# A helical minibinder against a chromate resistance protein

The starting design was an 87-residue minibinder that laid two helices across a helical face of its target, a chromate resistance protein.

Target sequence: MKWVTREKVHVDRVACPWLIKRFIDPEAEFIFVPRDTDPSTIKDGIPFDMRGVELGHHVINVRYAFMEKYNIQNPALKRIQLIVREADTHPENPSPLAVALDIFGRGYTLLCKDDYETLEKEFYLYDALYAYFKENKVK

Starting binder: NEEERRERLRELRELRRAINRNRRQFRRAMRQLRRELRRERRRETDEAGKAAVDAKRRILDRVQDAFEDQFEDLIDAVEERIAEVLQ

Predicted starting complex, target first:
């Protein structure tokens, strides 16, 4: 299935595609559109993390909205979402993993040729984090 | 133009500094997690418990390797871009 979002992915826009591809739609194809694209003009694919869509950036926590909509009950994903929220909101004392994800997202947005390269480089990090938190469930 | 070039170089150099700071912070966190795993291992009284901790450590090793590879890739990319701007 096609999934459509704004170009120039950052931390939250890598984490959402990763969640979709690994836990919602293993056959996901990602389409990146100009940031000012009106989502109502998208006729082929599911828009996400855009203004005015169901799973848009205007919701308080779009990744929890994905997990609720698709009935995902996964403690490791909740741990990852907290780290991603820290990376996205820049609290005063973020965890070191959140700081690392933030610098990777900011750096690759500046340095990669397109969003496909950014996803290719970063999905491995989220896979590694998932394996770690899955093994360390029930603290 | 020259002002845009200077601003871009300033941004890239700031990014390079942030990457290096973050890498040091990450390494400190990994050392702390490894110390915690060593303490957990000492508390285990049989080989099955020790093996379970060793499995957690191997996964942590993979996390650290992945992040270190990504730090190296990002450092190389920012250095290459700085070199391009200076040409």
């Amino acid at each position: 299935m096609k999934w459509v979002t704004r170009e120039k992915v950052h931390v939250d826009r890598v984490a959402c595609p990763w969640l979709i591809k690994r836990f919602i739609d293993p056959e996901a194809e990602f389409i990146f559109v100009p940031r000012d694209t009106d989502p109502s003009t998208i006729k082929d694919g599911i828009p996400f993390d855009m203004r005015g869509v169901e799973l848009g950036h205007h919701v308080i926590n779009v990744r929890y909205a994905f997990m609720e909509k698709y009935n995902i009950q996964n403690p490791a994903l909740k741990r990852i979402q907290l780290i991603v929220r820290e990376a996205d909101t820049h609290p005063e004392n973020p965890s070191p993993l959140a700081v690392a994800l933030d610098i990777f997202g900011r750096g690759y947005t500046l340095l990669c040729k397109d969003d496909y390269e950014t996803l290719e480089k970063e999905f491995y990090l989220y896979d590694a984090l998932y394996a770690y938190f899955k093994e360390n469930k029930v603290k | 133009n020259e002002e845009e070039r200077r601003e871009r170089l300033r941004e890239l150099r700031e990014l390079r500094r942030a990457i290096n700071r973050n890498r040091r912070q990450f390494r400190r966190a990994m050392r702390q997690l490894r110390r915690e795993l060593r303490r957990e291992r000492r508390r285990e009284t049989d080989e099955a418990g020790k093996a379970a901790v060793d499995a957690k450590r191997r996964i942590l090793d993979r996390v650290q390797d992945a992040f270190e590879d990504q730090f190296e890739d990002l450092i190389d990319a920012v250095e290459e871009r700085i070199a391009e701007v200076l040409q």

The binder's first helix ran along target Pro96 to Leu110. Its second set Phe67 among target Leu97, Ala100, Leu101, Phe104, Leu125 and Leu129, with contacts extending to target Leu111 in one direction and Glu135 in the other. All structures and effects described here came from computation, not experiment.

## Q25H and D73P

In the model, Q25H with D73P made the binder far less sticky, and no reliable pose emerged. Binder Gln25 had only grazed the target, but Asp73 had hydrogen-bonded to target Tyr108 and paired with Lys121. Proline would forfeit both bonds and strain the helix, making it the likelier culprit.

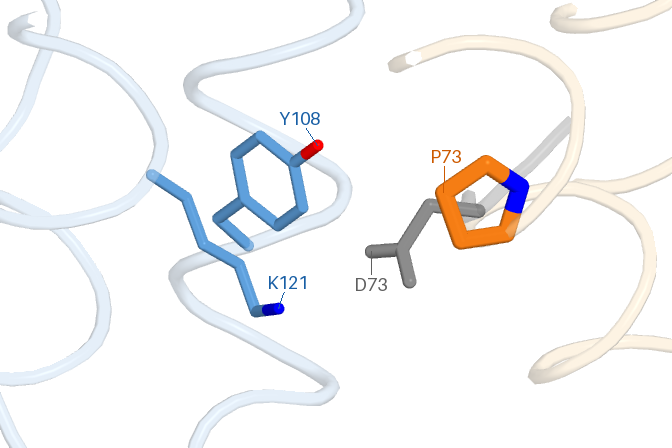
D73P near target Tyr108 and Lys121, with the old side chain gray, the new one orange and target residues blue. Dashes in these pictures mark polar contacts in a single prediction; the text counts only contacts that most of the models share.

## F71I

The F71I mutant was predicted to bind far more weakly than the running best. Binder Phe71 had rested against target Phe104, and with isoleucine the complex could not be placed confidently. A shorter, branched side chain may be a poor substitute for that ring.

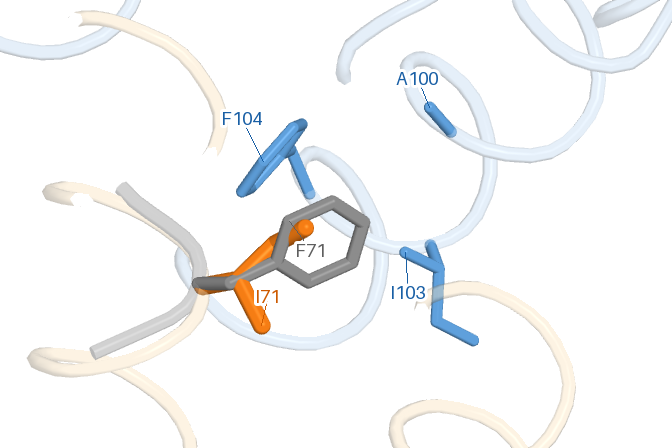
F71I beside target Ala100, Ile103 and Phe104.

## N22L, L33F and L74D

Introducing N22L, L33F and L74D sharply weakened modelled binding, leaving no trustworthy pose. Binder Asn22 had hydrogen-bonded to the target's Val99 backbone, while Leu33 was peripheral. Binder Leu74 had covered target Phe104, Gly107 and Tyr108, where burying a charge was probably costly.

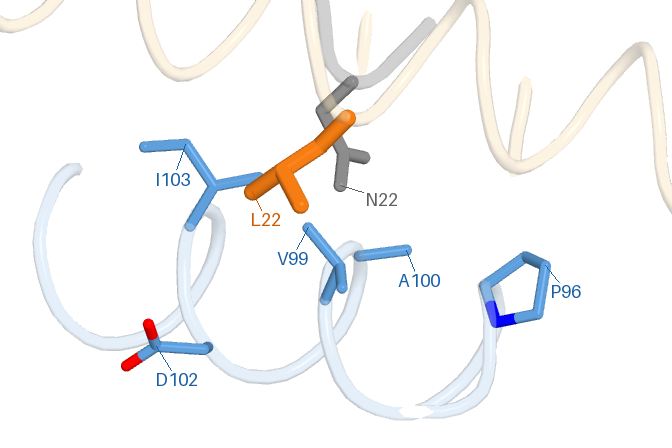
N22L, laid onto the earlier design's pose, near target Val99, Ala100 and Ile103.

## N22L and F67W

According to the model, N22L with F67W greatly decreased binding, and the pose became uncertain. Tryptophan may have overfilled the hydrophobic pocket around binder Phe67, although the loss of Asn22's hydrogen bond could also have contributed.

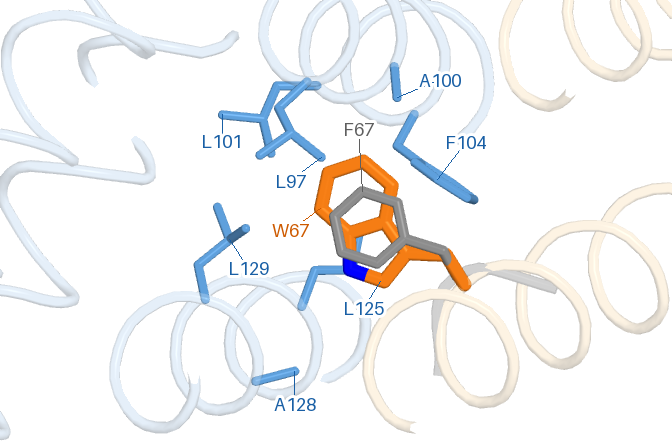
F67W among target Leu97, Leu101, Phe104, Leu125 and Leu129.

## I59A

In silico, I59A raised affinity substantially, and this mutant became the running best. Binder Ile59 had touched target Ala131, Tyr132 and Glu135; alanine gave up Ala131. Binder Lys56, Val63 and Val78 gained packing on target Glu135, Leu129 and Leu111, respectively, though Glu11 lost target Leu110 and Asp73 its hydrogen bond. Removing bulk apparently let the second helix seat better.

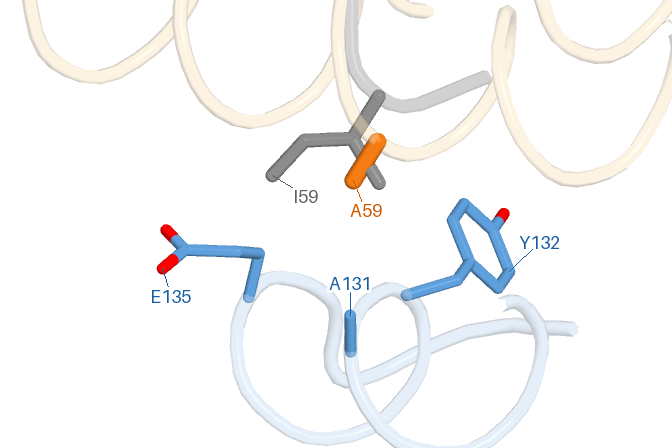
I59A facing target Ala131, Tyr132 and Glu135.

## A18S and A55K

With A18S and A55K, the binder was expected to bind about equally well, so neither was kept. Binder Ser18 skimmed target Ile103 as alanine had. Lys55 formed a new salt bridge with target Glu135, perhaps too exposed to be worth much.

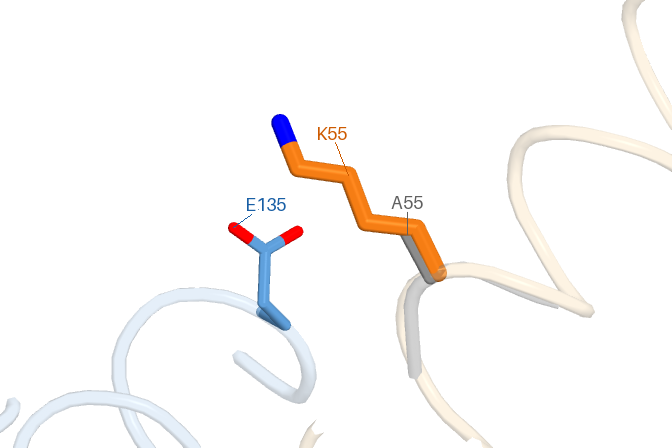
A55K next to target Glu135.

## M30F

M30F left the modelled binder no more or less sticky and was not retained. The new ring reached target Leu97, which methionine had only brushed, but binder Phe71 lost touch with target Ala100, possibly offsetting the gain.

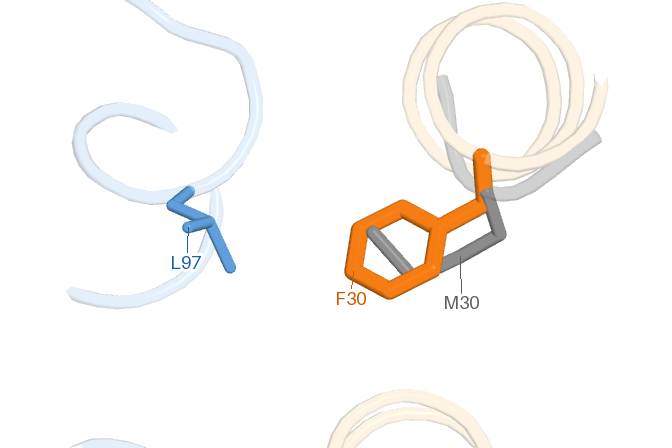
M30F next to target Leu97.

## I19Q and F26E

The mutant combining I19Q and F26E was predicted to bind much more weakly, with no dependable pose. Binder Ile19 and Phe26 had lain against target Ile103 and Leu97. Those greasy partners would offer little to polar replacements, especially a charged glutamate.

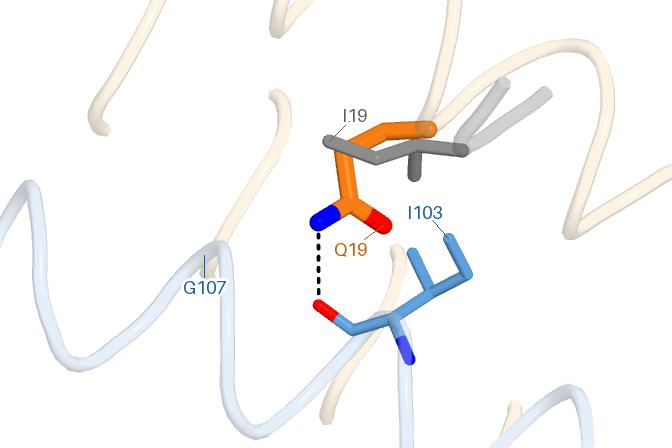
I19Q near target Ile103 and Gly107.

## F26H and L37Y

Adding F26H and L37Y weakened computed binding, and both were dropped. Binder His26 made only glancing contact with target Leu97, where phenylalanine had packed. Tyr37 gained hydrogen bonds to target Tyr132 and Asn136, but these seemingly could not repay the lost hydrophobic contact.

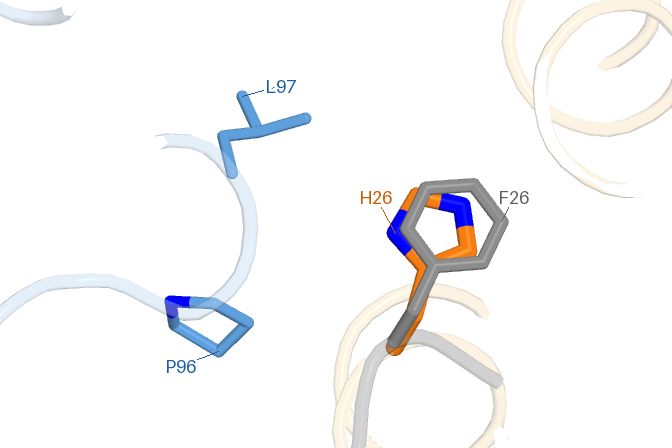
F26H near target Pro96 and Leu97.

## R8W, L60V and R81I

The model indicated that R8W, L60V and R81I together greatly decreased binding. Binder position 8 still had no steady partner, and Val60 kept leucine's contact with target Tyr132. The clearest loss was at binder position 81, where isoleucine could not reproduce arginine's hydrogen bond to the target's Leu111 backbone and scarcely reached that residue. This was a plausible cause, though not an isolated one.

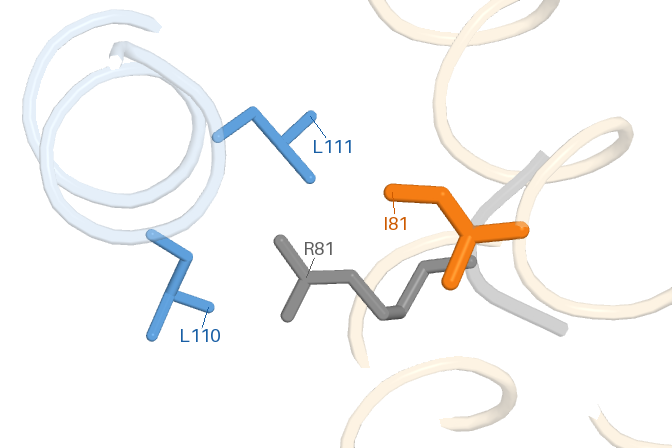
R81I beside target Leu110 and Leu111.

## A55R, V78A and R81Q

In silico, A55R, V78A and R81Q raised affinity, and all were carried into the running best. Binder Arg55 formed a salt bridge with target Glu135. Ala78 drew back from target Leu111, while Gln81 preserved both the packing and the backbone hydrogen bond there. Lysine had made a similar bridge without evident benefit, so the credit could not simply go to charge pairing.

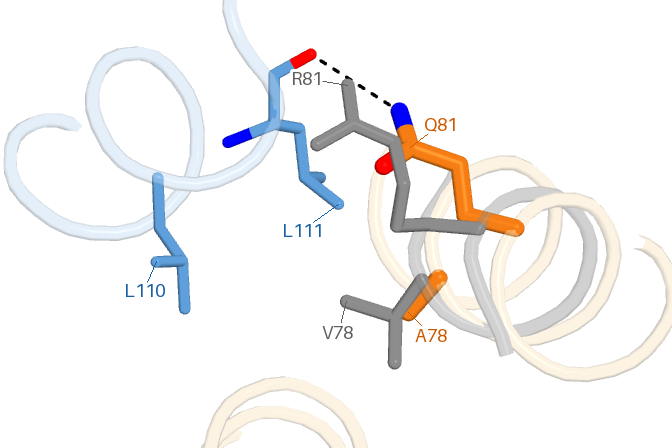
R81Q and V78A beside target Leu110 and Leu111.

## Q70A and A77L

With Q70A and A77L, the binder was expected to bind better, and this became the running best. Binder Ala70 surrendered glutamine's hydrogen bond to target Tyr108 but still packed against Phe104 and Leu125, and its backbone bonded to Tyr124. Binder Leu77 covered target Tyr108 and Leu111, which alanine had been too short to do, and Asp73 regained its bond to Tyr108. Closer seating, added hydrophobic cover or both may have helped.

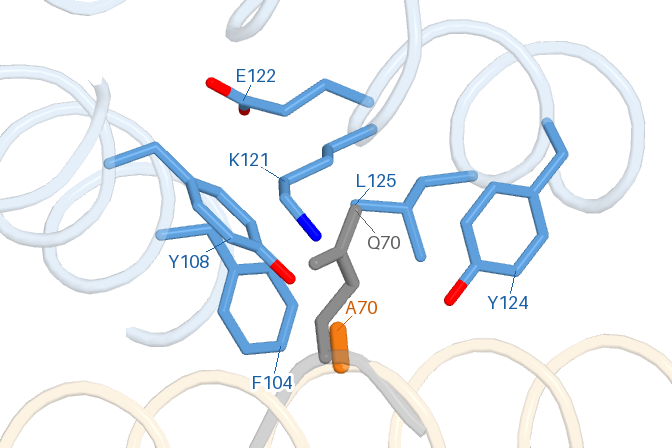
Q70A near target Phe104, Tyr108, Tyr124 and Leu125.

## A66P and A78I

A66P with A78I made the modelled binder less sticky, so the running best stood. Binder Pro66 kept alanine's contacts with target Tyr124, and Ile78 added packing on target Leu111. However, binder Lys56 and Asp73 lost packing on target Glu135 and Tyr108, perhaps because proline distorted the helix.

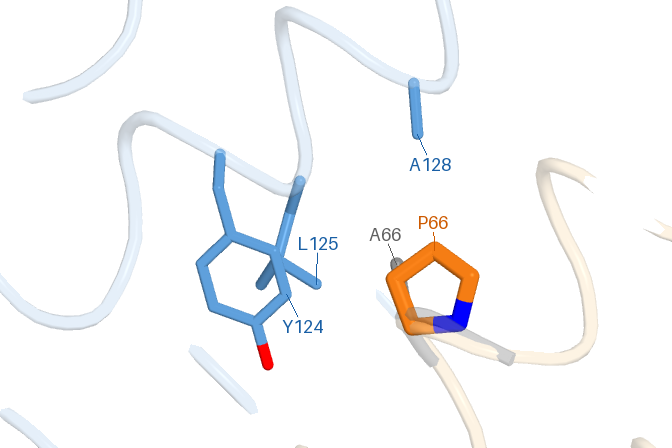
A66P near target Tyr124, Leu125 and Ala128.

## I19N and E40D

The mutant bearing I19N and E40D was predicted to bind on par with the running best and was set aside. Binder position 19 by now only skirted target Ile103, with either side chain, and Asp40 merely brushed target Lys137. This tolerance of a polar residue at 19 cast more suspicion on F26E in the earlier pair.

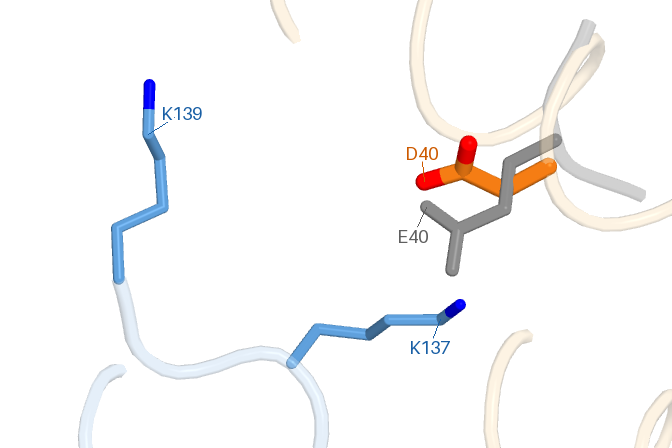
E40D near target Lys137 and Lys139.

## N22L and L33I

Introducing N22L and L33I left computed binding essentially unchanged, and neither was adopted. Binder Leu22 touched target Val99 and Ile103 just as asparagine did, and Ile33 remained marginal. Asn22 had already lost its hydrogen bond in this background, so the result suggested, without proving, that N22L's earlier companions had done the damage.

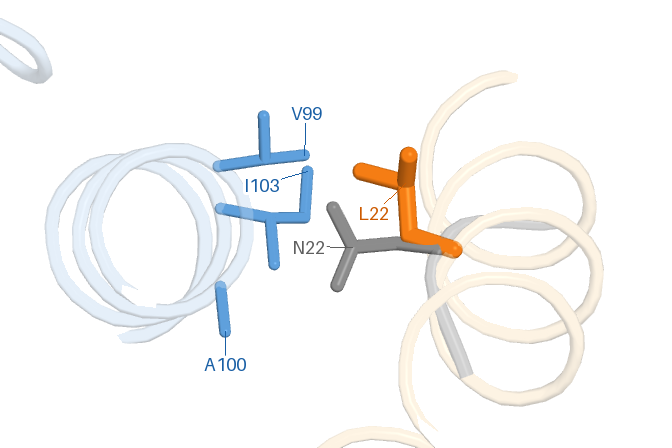
N22L against target Val99, Ala100 and Ile103.

## L60F and F71Y

According to the model, L60F with F71Y left binding about the same, and the running best stayed. Binder Phe60 took over leucine's contact with target Tyr132, and Tyr71 still lay against target Phe104. Set beside F71I, this suggested that position 71 favored an aromatic ring.

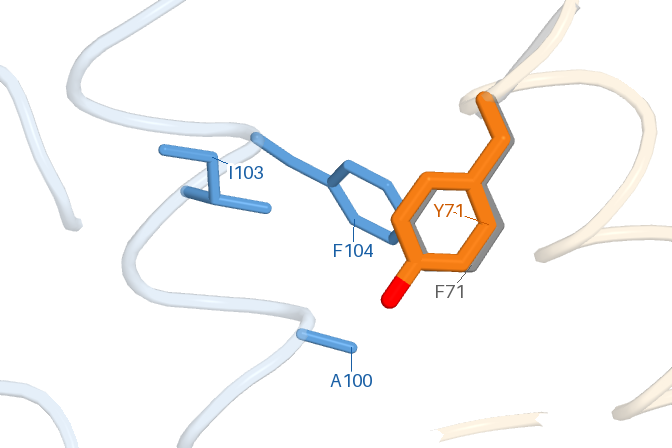
F71Y beside target Ala100, Ile103 and Phe104.

## N22I and K56E

In silico, N22I with K56E did not appreciably alter affinity and was not kept. Binder Ile22 added contact with target Ala100. Glu56 hydrogen-bonded to target Asn136 but placed a negative charge beside target Glu135, so gains and costs may have cancelled.

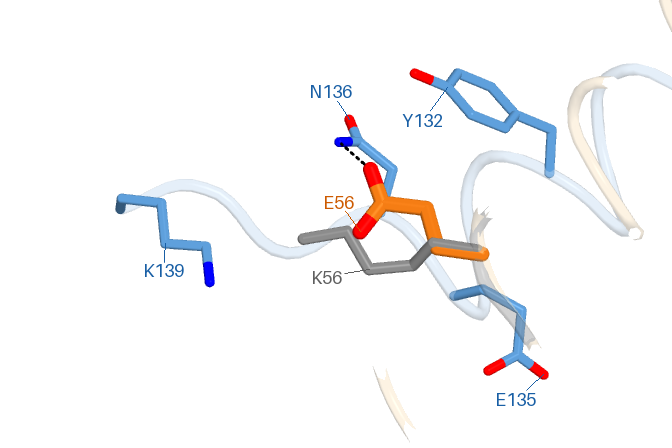
K56E near target Tyr132, Glu135, Asn136 and Lys139.

## What the target wants from a binder

The best design overall carried A55R, I59A, Q70A, A77L, V78A and R81Q. It had a confidently modelled interface and was predicted to bind far better than the start.

Final binder: NEEERRERLRELRELRRAINRNRRQFRRAMRQLRRELRRERRRETDEAGKAAVDRKRRALDRVQDAFEDAFEDLIDLAEEQIAEVLQ

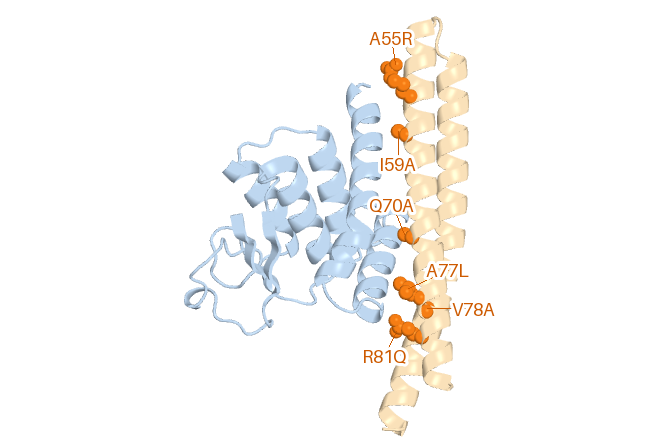
The final complex, with the target pale blue, the binder pale orange and side chains differing from the start as orange spheres.

The predictions favored a hydrophobic core on the binder's second helix: Phe67 in the pocket, an aromatic at 71 against target Phe104, and leucines at 74 and 77 over target Tyr108. Alanine suited binder position 59, the only gain traced to a single edit, and featured in a gain at 70.

Around that core, the better models kept binder Asp73 near target Lys121 and Tyr108, and a hydrogen-bond donor at 81 for the target's Leu111 backbone. On the first helix they favored keeping Phe26, while positions 19 and 22 proved tolerant in the final background.

The predictions argued against proline within the second helix, charge against hydrophobic patches and extra bulk at 67, although each was tested alongside other edits. New polar contacts at the rim were not enough by themselves to improve predicted binding.